The target is a DUF1330 domain-containing protein from Alphaproteobacteria, possibly a single domain of it, and the binder is a helical minibinder of 94 residues. Every structure and outcome described here comes from computation, and no affinity has been measured.

Target sequence: MIVRYGIYEGSVAAENQAQFDRNMGDEVVPMLARMPGVLEVRLLRGIGVGALAPRYHQMIELSFADDAGLLMAMNSAERRDIGRVQAPSLDLFSGHTPHANFSVTRRLRGANVK

Starting design: MDKKRLRRLIKKAKRKLKKEFKKIVKENKGDPEKVYELINEATDRFRAFYKEKVKKIFTDPEDYMYAKQEMSKALYLFGQEYKLRLANDPDFVS

Predicted starting complex, target first:
Amino acid sequence: MIVRYGIYEGSVAAENQAQFDRNMGDEVVPMLARMPGVLEVRLLRGIGVGALAPRYHQMIELSFADDAGLLMAMNSAERRDIGRVQAPSLDLFSGHTPHANFSVTRRLRGANVK
Amino acid sequence: MDKKRLRRLIKKAKRKLKKEFKKIVKENKGDPEKVYELINEATDRFRAFYKEKVKKIFTDPEDYMYAKQEMSKALYLFGQEYKLRLANDPDFVS
Repeated sequence: MIVRYGIYEGSVAAENQAQFDRNMGDEVVPMLARMPGVLEVRLLRGIGVGALAPRYHQMIELSFADDAGLLMAMNSAERRDIGRVQAPSLDLFSGHTPHANFSVTRRLRGANVK
Repeated sequence: MDKKRLRRLIKKAKRKLKKEFKKIVKENKGDPEKVYELINEATDRFRAFYKEKVKKIFTDPEDYMYAKQEMSKALYLFGQEYKLRLANDPDFVS
């Protein structure tokens, strides 16, 4: 299993937060979910751990079965269109937007999950 | 796009922001979490100010978008670096 994060490290001005969220929820996330190979899309809002910590405003998490799924998504028409769909939110964002890919090396169900 | 002019502007912005950070530290000794909060707030004010300055200098829309993103990233990362340096300074943390 592969997980890819689109990271929004920084901030959005309070008066623009609703517009940012609408574009992310209504346009960006649905487009990402349509990419071939994507198993799941999660939109994560940072809840903070103190003022010293990195300011992770948002993360978009994409899940894939393997490297082939990731490559299929990254080479898709939907992926090529994401820049256009994301631009209104990027215009409102101050910071940087790195990406990170991870291989899931261990999955364990919580002992109390039923 | 005049990337050399942008780099000089970023360097100047960091110098001015560092002066503000030093004032914050001096005025709030003994309260590290308050210092970190004020550094975040100062960094946000400087990013907003320099977004407007970049808009006036780089009038081509694509140049403006690039310069805005680079300035905003640079000031954010500078603020993060400064806080981490304070957190590792035994004279600041007590």

The starting design rests its second and third helices against the target. Binder E33, Y36, E37, N40, K83 and A87 gather around the target loop bearing A51 and L52, and binder D44 forms a salt bridge with target R55. Binder Y76 lies across target E9, G10, R55, G95 and H96. Further along, binder R47, M65, K68 and S72 meet the stretch from target D91 to G95, while binder K73 and L77 lean on target H96. Edits always refer to binder positions, and each design is compared with the working design, the best so far.

What does F49K do, at a position in helix 2 where the phenylalanine has no steady contact with the target?

Predicted binding is about the same. The lysine does not engage the target either, so trading an aromatic ring for a charge leaves the interface with little to notice. The edit is not kept.

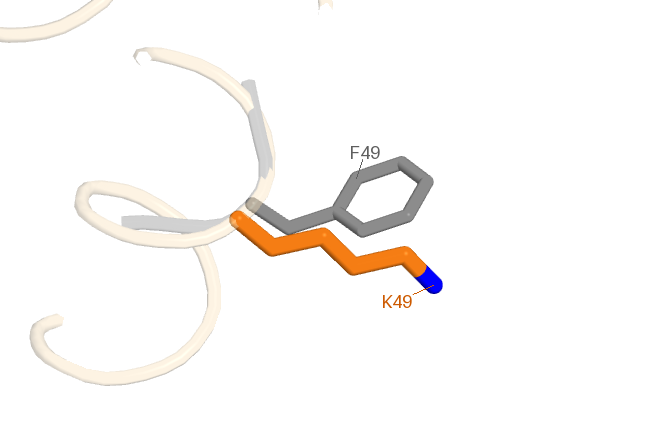
F49K, with no target residue near enough to draw; in the close-ups the old side chain is gray, the new one orange and target residues blue. Each close-up shows one of several predicted models, with close polar atoms joined by dashes; a bond that most other predictions lack is treated as absent in the text.

What about K83R in helix 3, where the lysine hydrogen-bonds to the backbone of target A51 and packs against target L52?

This design is predicted to bind far more weakly and is dropped. No reliable pose emerges, so there are no new contacts to inspect. Arginine preserves the charge and can donate hydrogen bonds, which leaves the size of the loss unexplained.

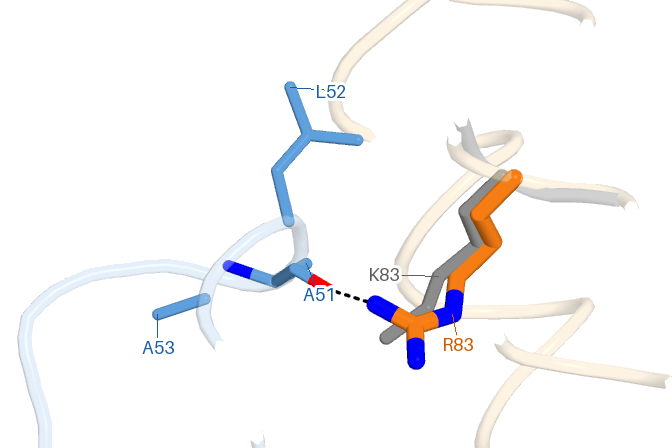
K83R beside target A51, L52 and A53.

How does K83I fare, replacing that same lysine against target A51 and L52?

It is expected to reduce affinity greatly, and again the binder cannot be placed with confidence. Isoleucine is short, branched and unable to donate a side-chain hydrogen bond, which may contribute, although arginine has also failed in this setting. K83 stays.

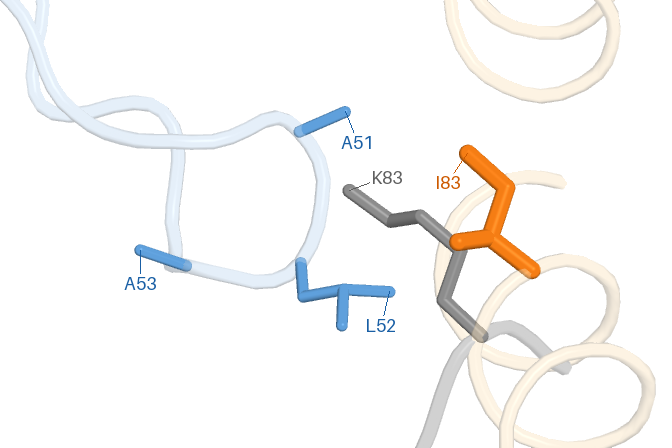
K83I with target A51, L52 and A53.

What happens with K51E, which reverses the charge of a helix 2 lysine that only grazes target D91?

The edit is expected to enhance affinity, and this becomes the working design. The glutamate hydrogen-bonds to target S94. Nearby, binder K68 gives up its salt bridge with target D91 but gains hydrogen bonds to the backbone of target L90 and F93. Binder S72 now packs on target S94, while binder L77 loses touch with target H96. The benefit may come from this local resettling as much as from the glutamate itself.

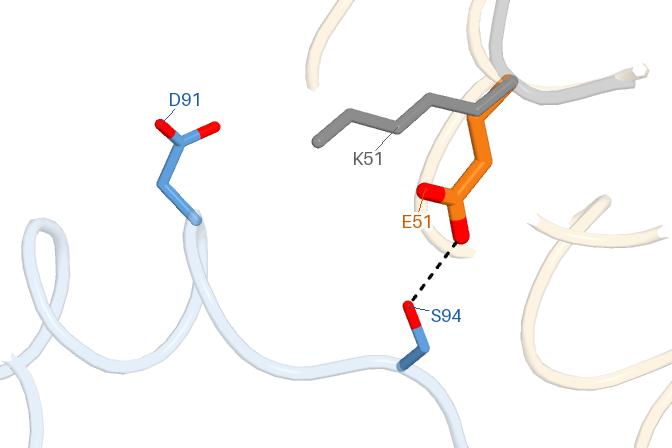
K51E near target D91 and S94.

With E51 in place, what does K83R do to the lysine that holds target A51 and L52?

This time predicted affinity hardly moves, and the lysine is retained. Arginine keeps the hydrogen bond to the backbone of target A51, and binder L84 takes up packing against target L52. Binder E37 and R47 lose their packing on target A51 and S94, respectively. The same edit can thus fare very differently in two backgrounds. Perhaps the improved interface is more forgiving, but the contacts do not settle the matter.

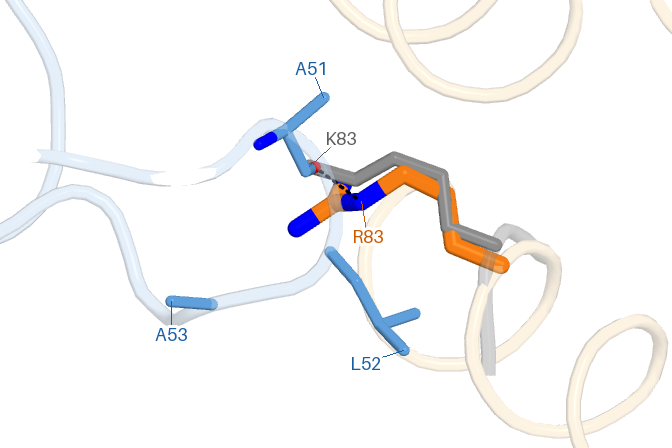
K83R in the E51 background, with target A51, L52 and A53.

What is the effect of S72V in helix 3, where the serine packs on target S94 and hydrogen-bonds to the backbone of target G95?

The design is predicted to bind worse, so the edit is set aside. Valine still packs on target S94 but has no hydroxyl to offer the backbone. Binder K68 also loses its bond to target F93, and new packing between binder E33 and target A51 does not compensate. This loop, with its exposed polar groups, probably suits a polar neighbor better than a branched hydrocarbon.

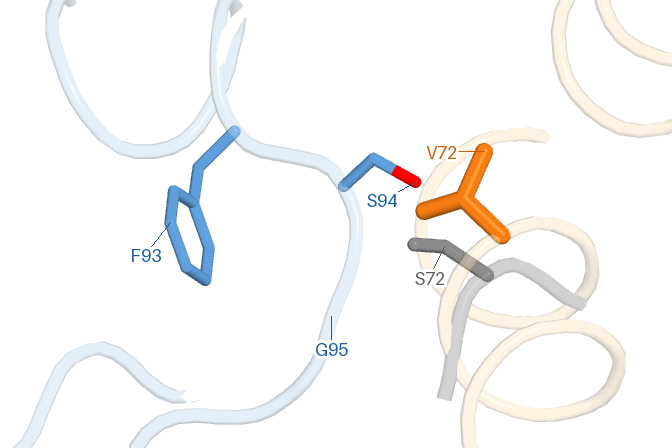
S72V against target F93, S94 and G95.

What if K83M puts an unbranched, neutral side chain where the lysine meets target A51 and L52?

Weaker binding is predicted, and the working design stands. Methionine only brushes those target residues. Binder E37 and N40 lose packing on target A51 and R55, though a backbone hydrogen bond appears between binder K73 and target G95. Methionine has roughly the reach of lysine without its charged tip, so a hydrogen-bond donor seems to matter here, even if the first arginine design shows that a donor is not always enough.

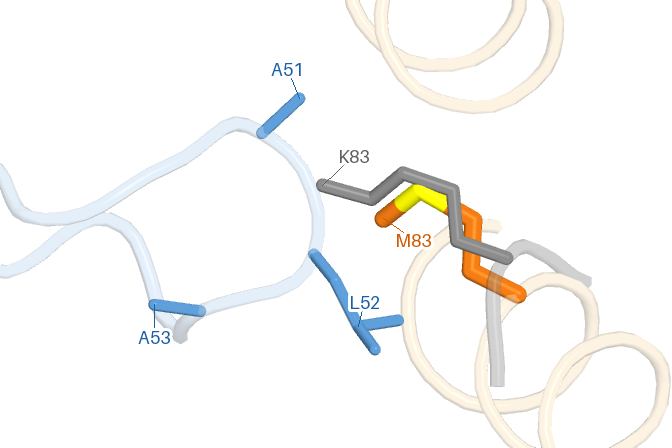
K83M next to target A51, L52 and A53.

And K68V, at the helix 3 lysine that hydrogen-bonds to the backbone of target L90, D91 and F93?

It is expected to reduce affinity sharply and is discarded. The model finds no dependable pose, so the reason must be inferred from the lysine. Backbone carbonyls left exposed at the end of a helix make a favorable site for a positive amino group, and valine can neither reach them nor bond to them.

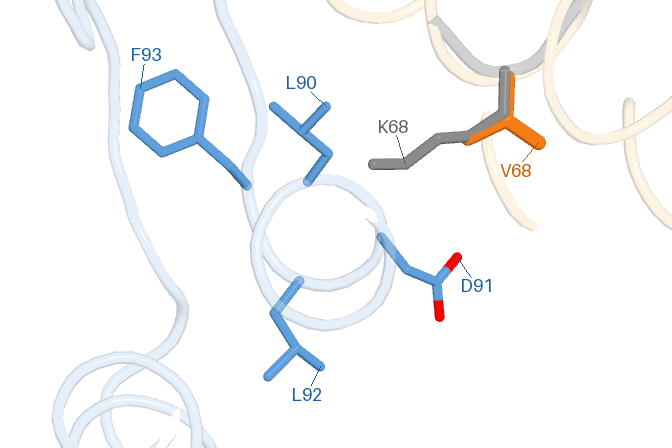
K68V laid onto the earlier design's pose, with target L90, D91, L92 and F93.

What comes of K55R/S72D/Q80R, given that binder K55 has no lasting target contact, S72 meets target S94 and G95, and Q80 only skims target L52, A53, P54 and R55?

The design is predicted to bind more tightly, and all three edits are carried forward. Binder R80 packs on target E9 and P54 and forms a salt bridge with E9. Binder D72 packs on target S94 and hydrogen-bonds to it, while the new binder R55 remains out of contact. Meanwhile, binder E51 loses its bond to target S94, and binder R47 moves away from target S11 and R55. The new salt bridge is a plausible source of the gain, as is the aspartate, but edits made together cannot be credited separately.

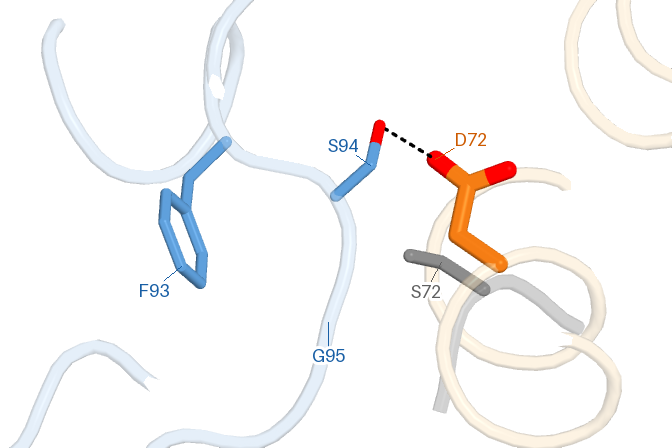
S72D, one of the three edits, with target F93, S94 and G95.

Does K22R matter, at a helix 1 lysine with no regular contact with the target?

The prediction is essentially unchanged. Arginine carries the same charge and likewise stays clear of the interface, so the edit is not adopted.

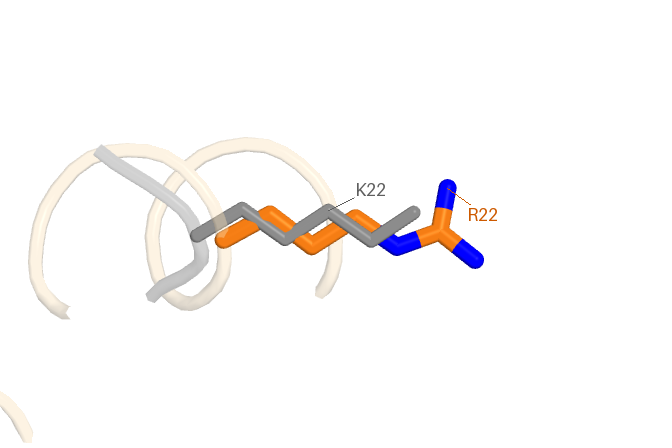
K22R, with no target residue close enough to show.

What does E51K do, now that the glutamate in helix 2 has no steady partner on the target?

Restoring the original lysine is expected to enhance affinity, and it joins the working design. K51 now forms a salt bridge with target D91 and hydrogen-bonds to its backbone. Binder Y64 also bonds to target D91, and binder D44 and R47 bond to target S11.

The best residue here evidently depends on its surroundings. Glutamate helped when it could bond to target S94 and the lysine barely reached D91. With binder D72 now at S94, the glutamate had lost that role, and a positive charge may fit better between the acidic side chains of binder D72 and target D91.

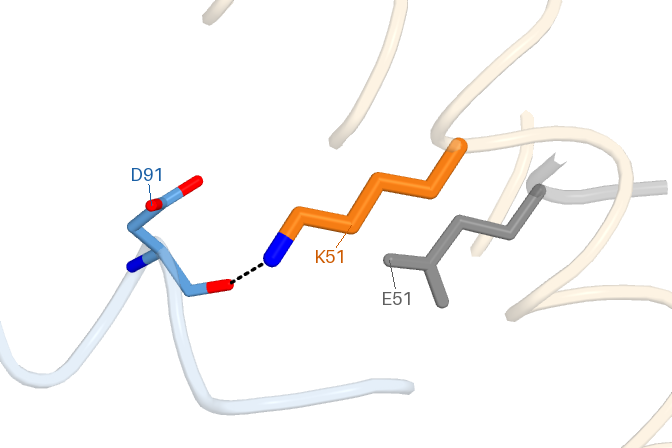
E51K beside target D91.

What follows from R5K, where the arginine in helix 1 makes no sustained target contact?

Affinity is expected to stay much as it was. The lysine finds no partner on the target either, as one would expect of a conservative swap away from the interface, and R5 remains.

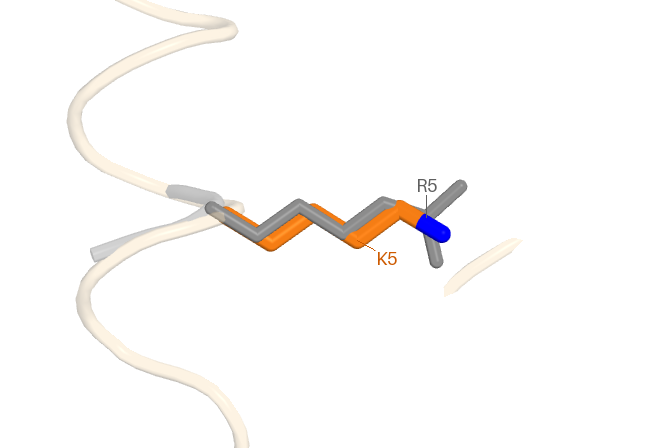
R5K, with no target residue within drawing range.

How about D31N, at a loop aspartate that has no steady hold on the target?

The design is predicted to bind about as well as before and is not taken further. Asparagine removes a negative charge while keeping a similar shape, but it too lies out of contact.

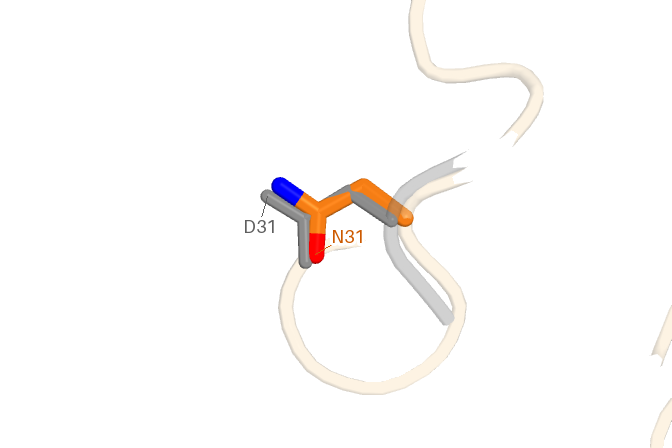
D31N, with no target residue nearby to draw.

What happens with R47M in helix 2, where the arginine hydrogen-bonds to target S11 and the backbone of target S94, packs on S94, and sits close to the like-charged target R55?

The design is predicted to bind better, and the edit is kept. Methionine preserves the packing on target S94 and gives up the hydrogen bonds, and binder K68 loses its bond to the backbone of target D91. Relief of repulsion from target R55 probably outweighs these losses, especially as binder D44 still provides a partner for target S11. A residue rich in contacts can still be worth replacing if its charge is misplaced.

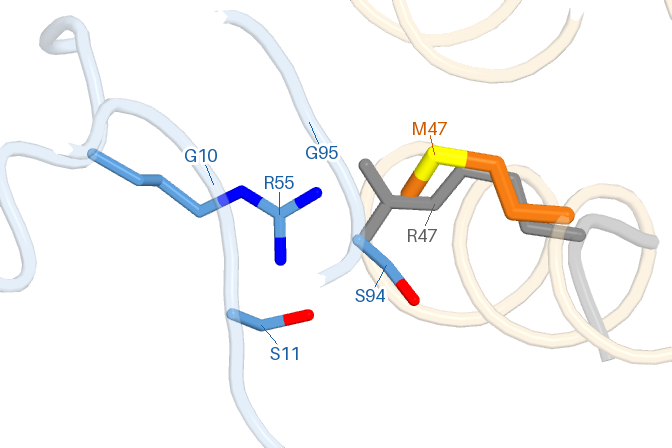
R47M among target G10, S11, R55, S94 and G95.

What does R55Y change, at the binder's helix 2 arginine that just brushes target D91?

There is no appreciable change in predicted binding, so arginine stays. Tyrosine makes no steady target contact, which suggests that the arginine's glancing approach to target D91 contributes little.

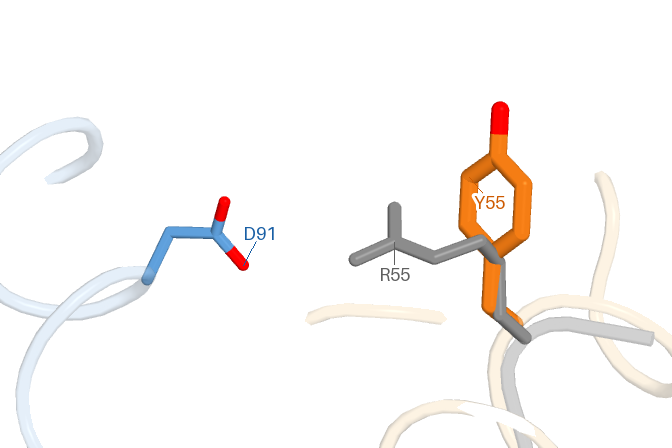
Binder edit R55Y near target D91.

What is the result of M65P, where the methionine in helix 3 packs against target D91?

Predicted affinity stays roughly level, and the edit is not retained. Proline loses the contact with target D91, while binder Q69 gains a hydrogen bond to target T97. Proline often disrupts helices, but it may be tolerated here because the position lies near the start of one.

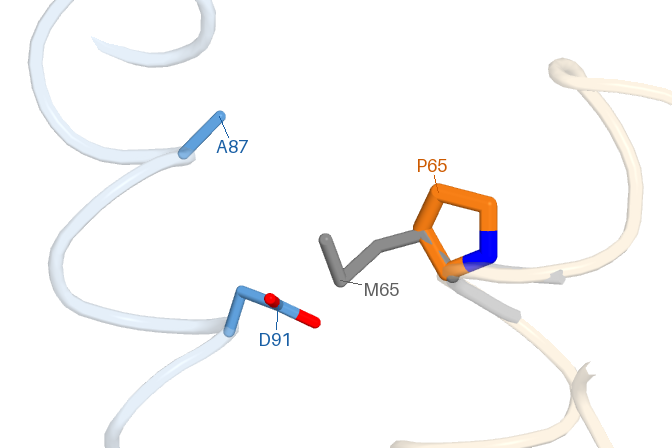
M65P with target A87 and D91.

The best design overall is the starting design with R47M/K55R/S72D/Q80R, position 51 having returned to lysine. It is predicted to bind far more tightly than the start, with a confidently modelled interface.

Final design: MDKKRLRRLIKKAKRKLKKEFKKIVKENKGDPEKVYELINEATDRFMAFYKEKVRKIFTDPEDYMYAKQEMDKALYLFGREYKLRLANDPDFVS

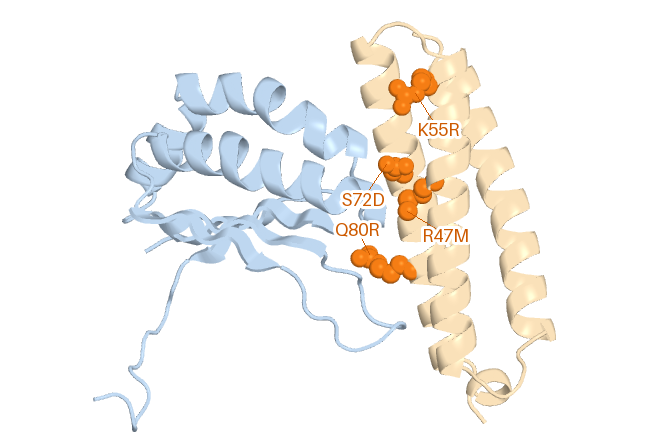
The whole final complex, with the target pale blue, the binder pale orange and the side chains that differ from the start as orange spheres.

For this target, the predictions favor long, positive side chains that reach exposed backbone carbonyls: binder K83 at the loop of target A51 and L52, and binder K68 at target L90 and F93. Hydrophobic replacements fare poorly at both, and arginine at 83 is at best neutral. The target's acidic residues are met by binder K51 at D91, once the neighboring residues allow it, and by binder R80 at E9, although R80 was tested only alongside other edits.

Around target R55 and S94, the predictions favor a neutral packing residue such as methionine at binder position 47, and a small polar one, serine or aspartate, at 72. Binder Y76, D44, N40 and Y36 keep their main contacts in the final design, but were never varied. The things to avoid are a positive charge at 47 crowding target R55, valine at 72, and the loss of the hydrogen-bond donors at 68 and 83. Edits away from the interface bring no predicted gain on their own.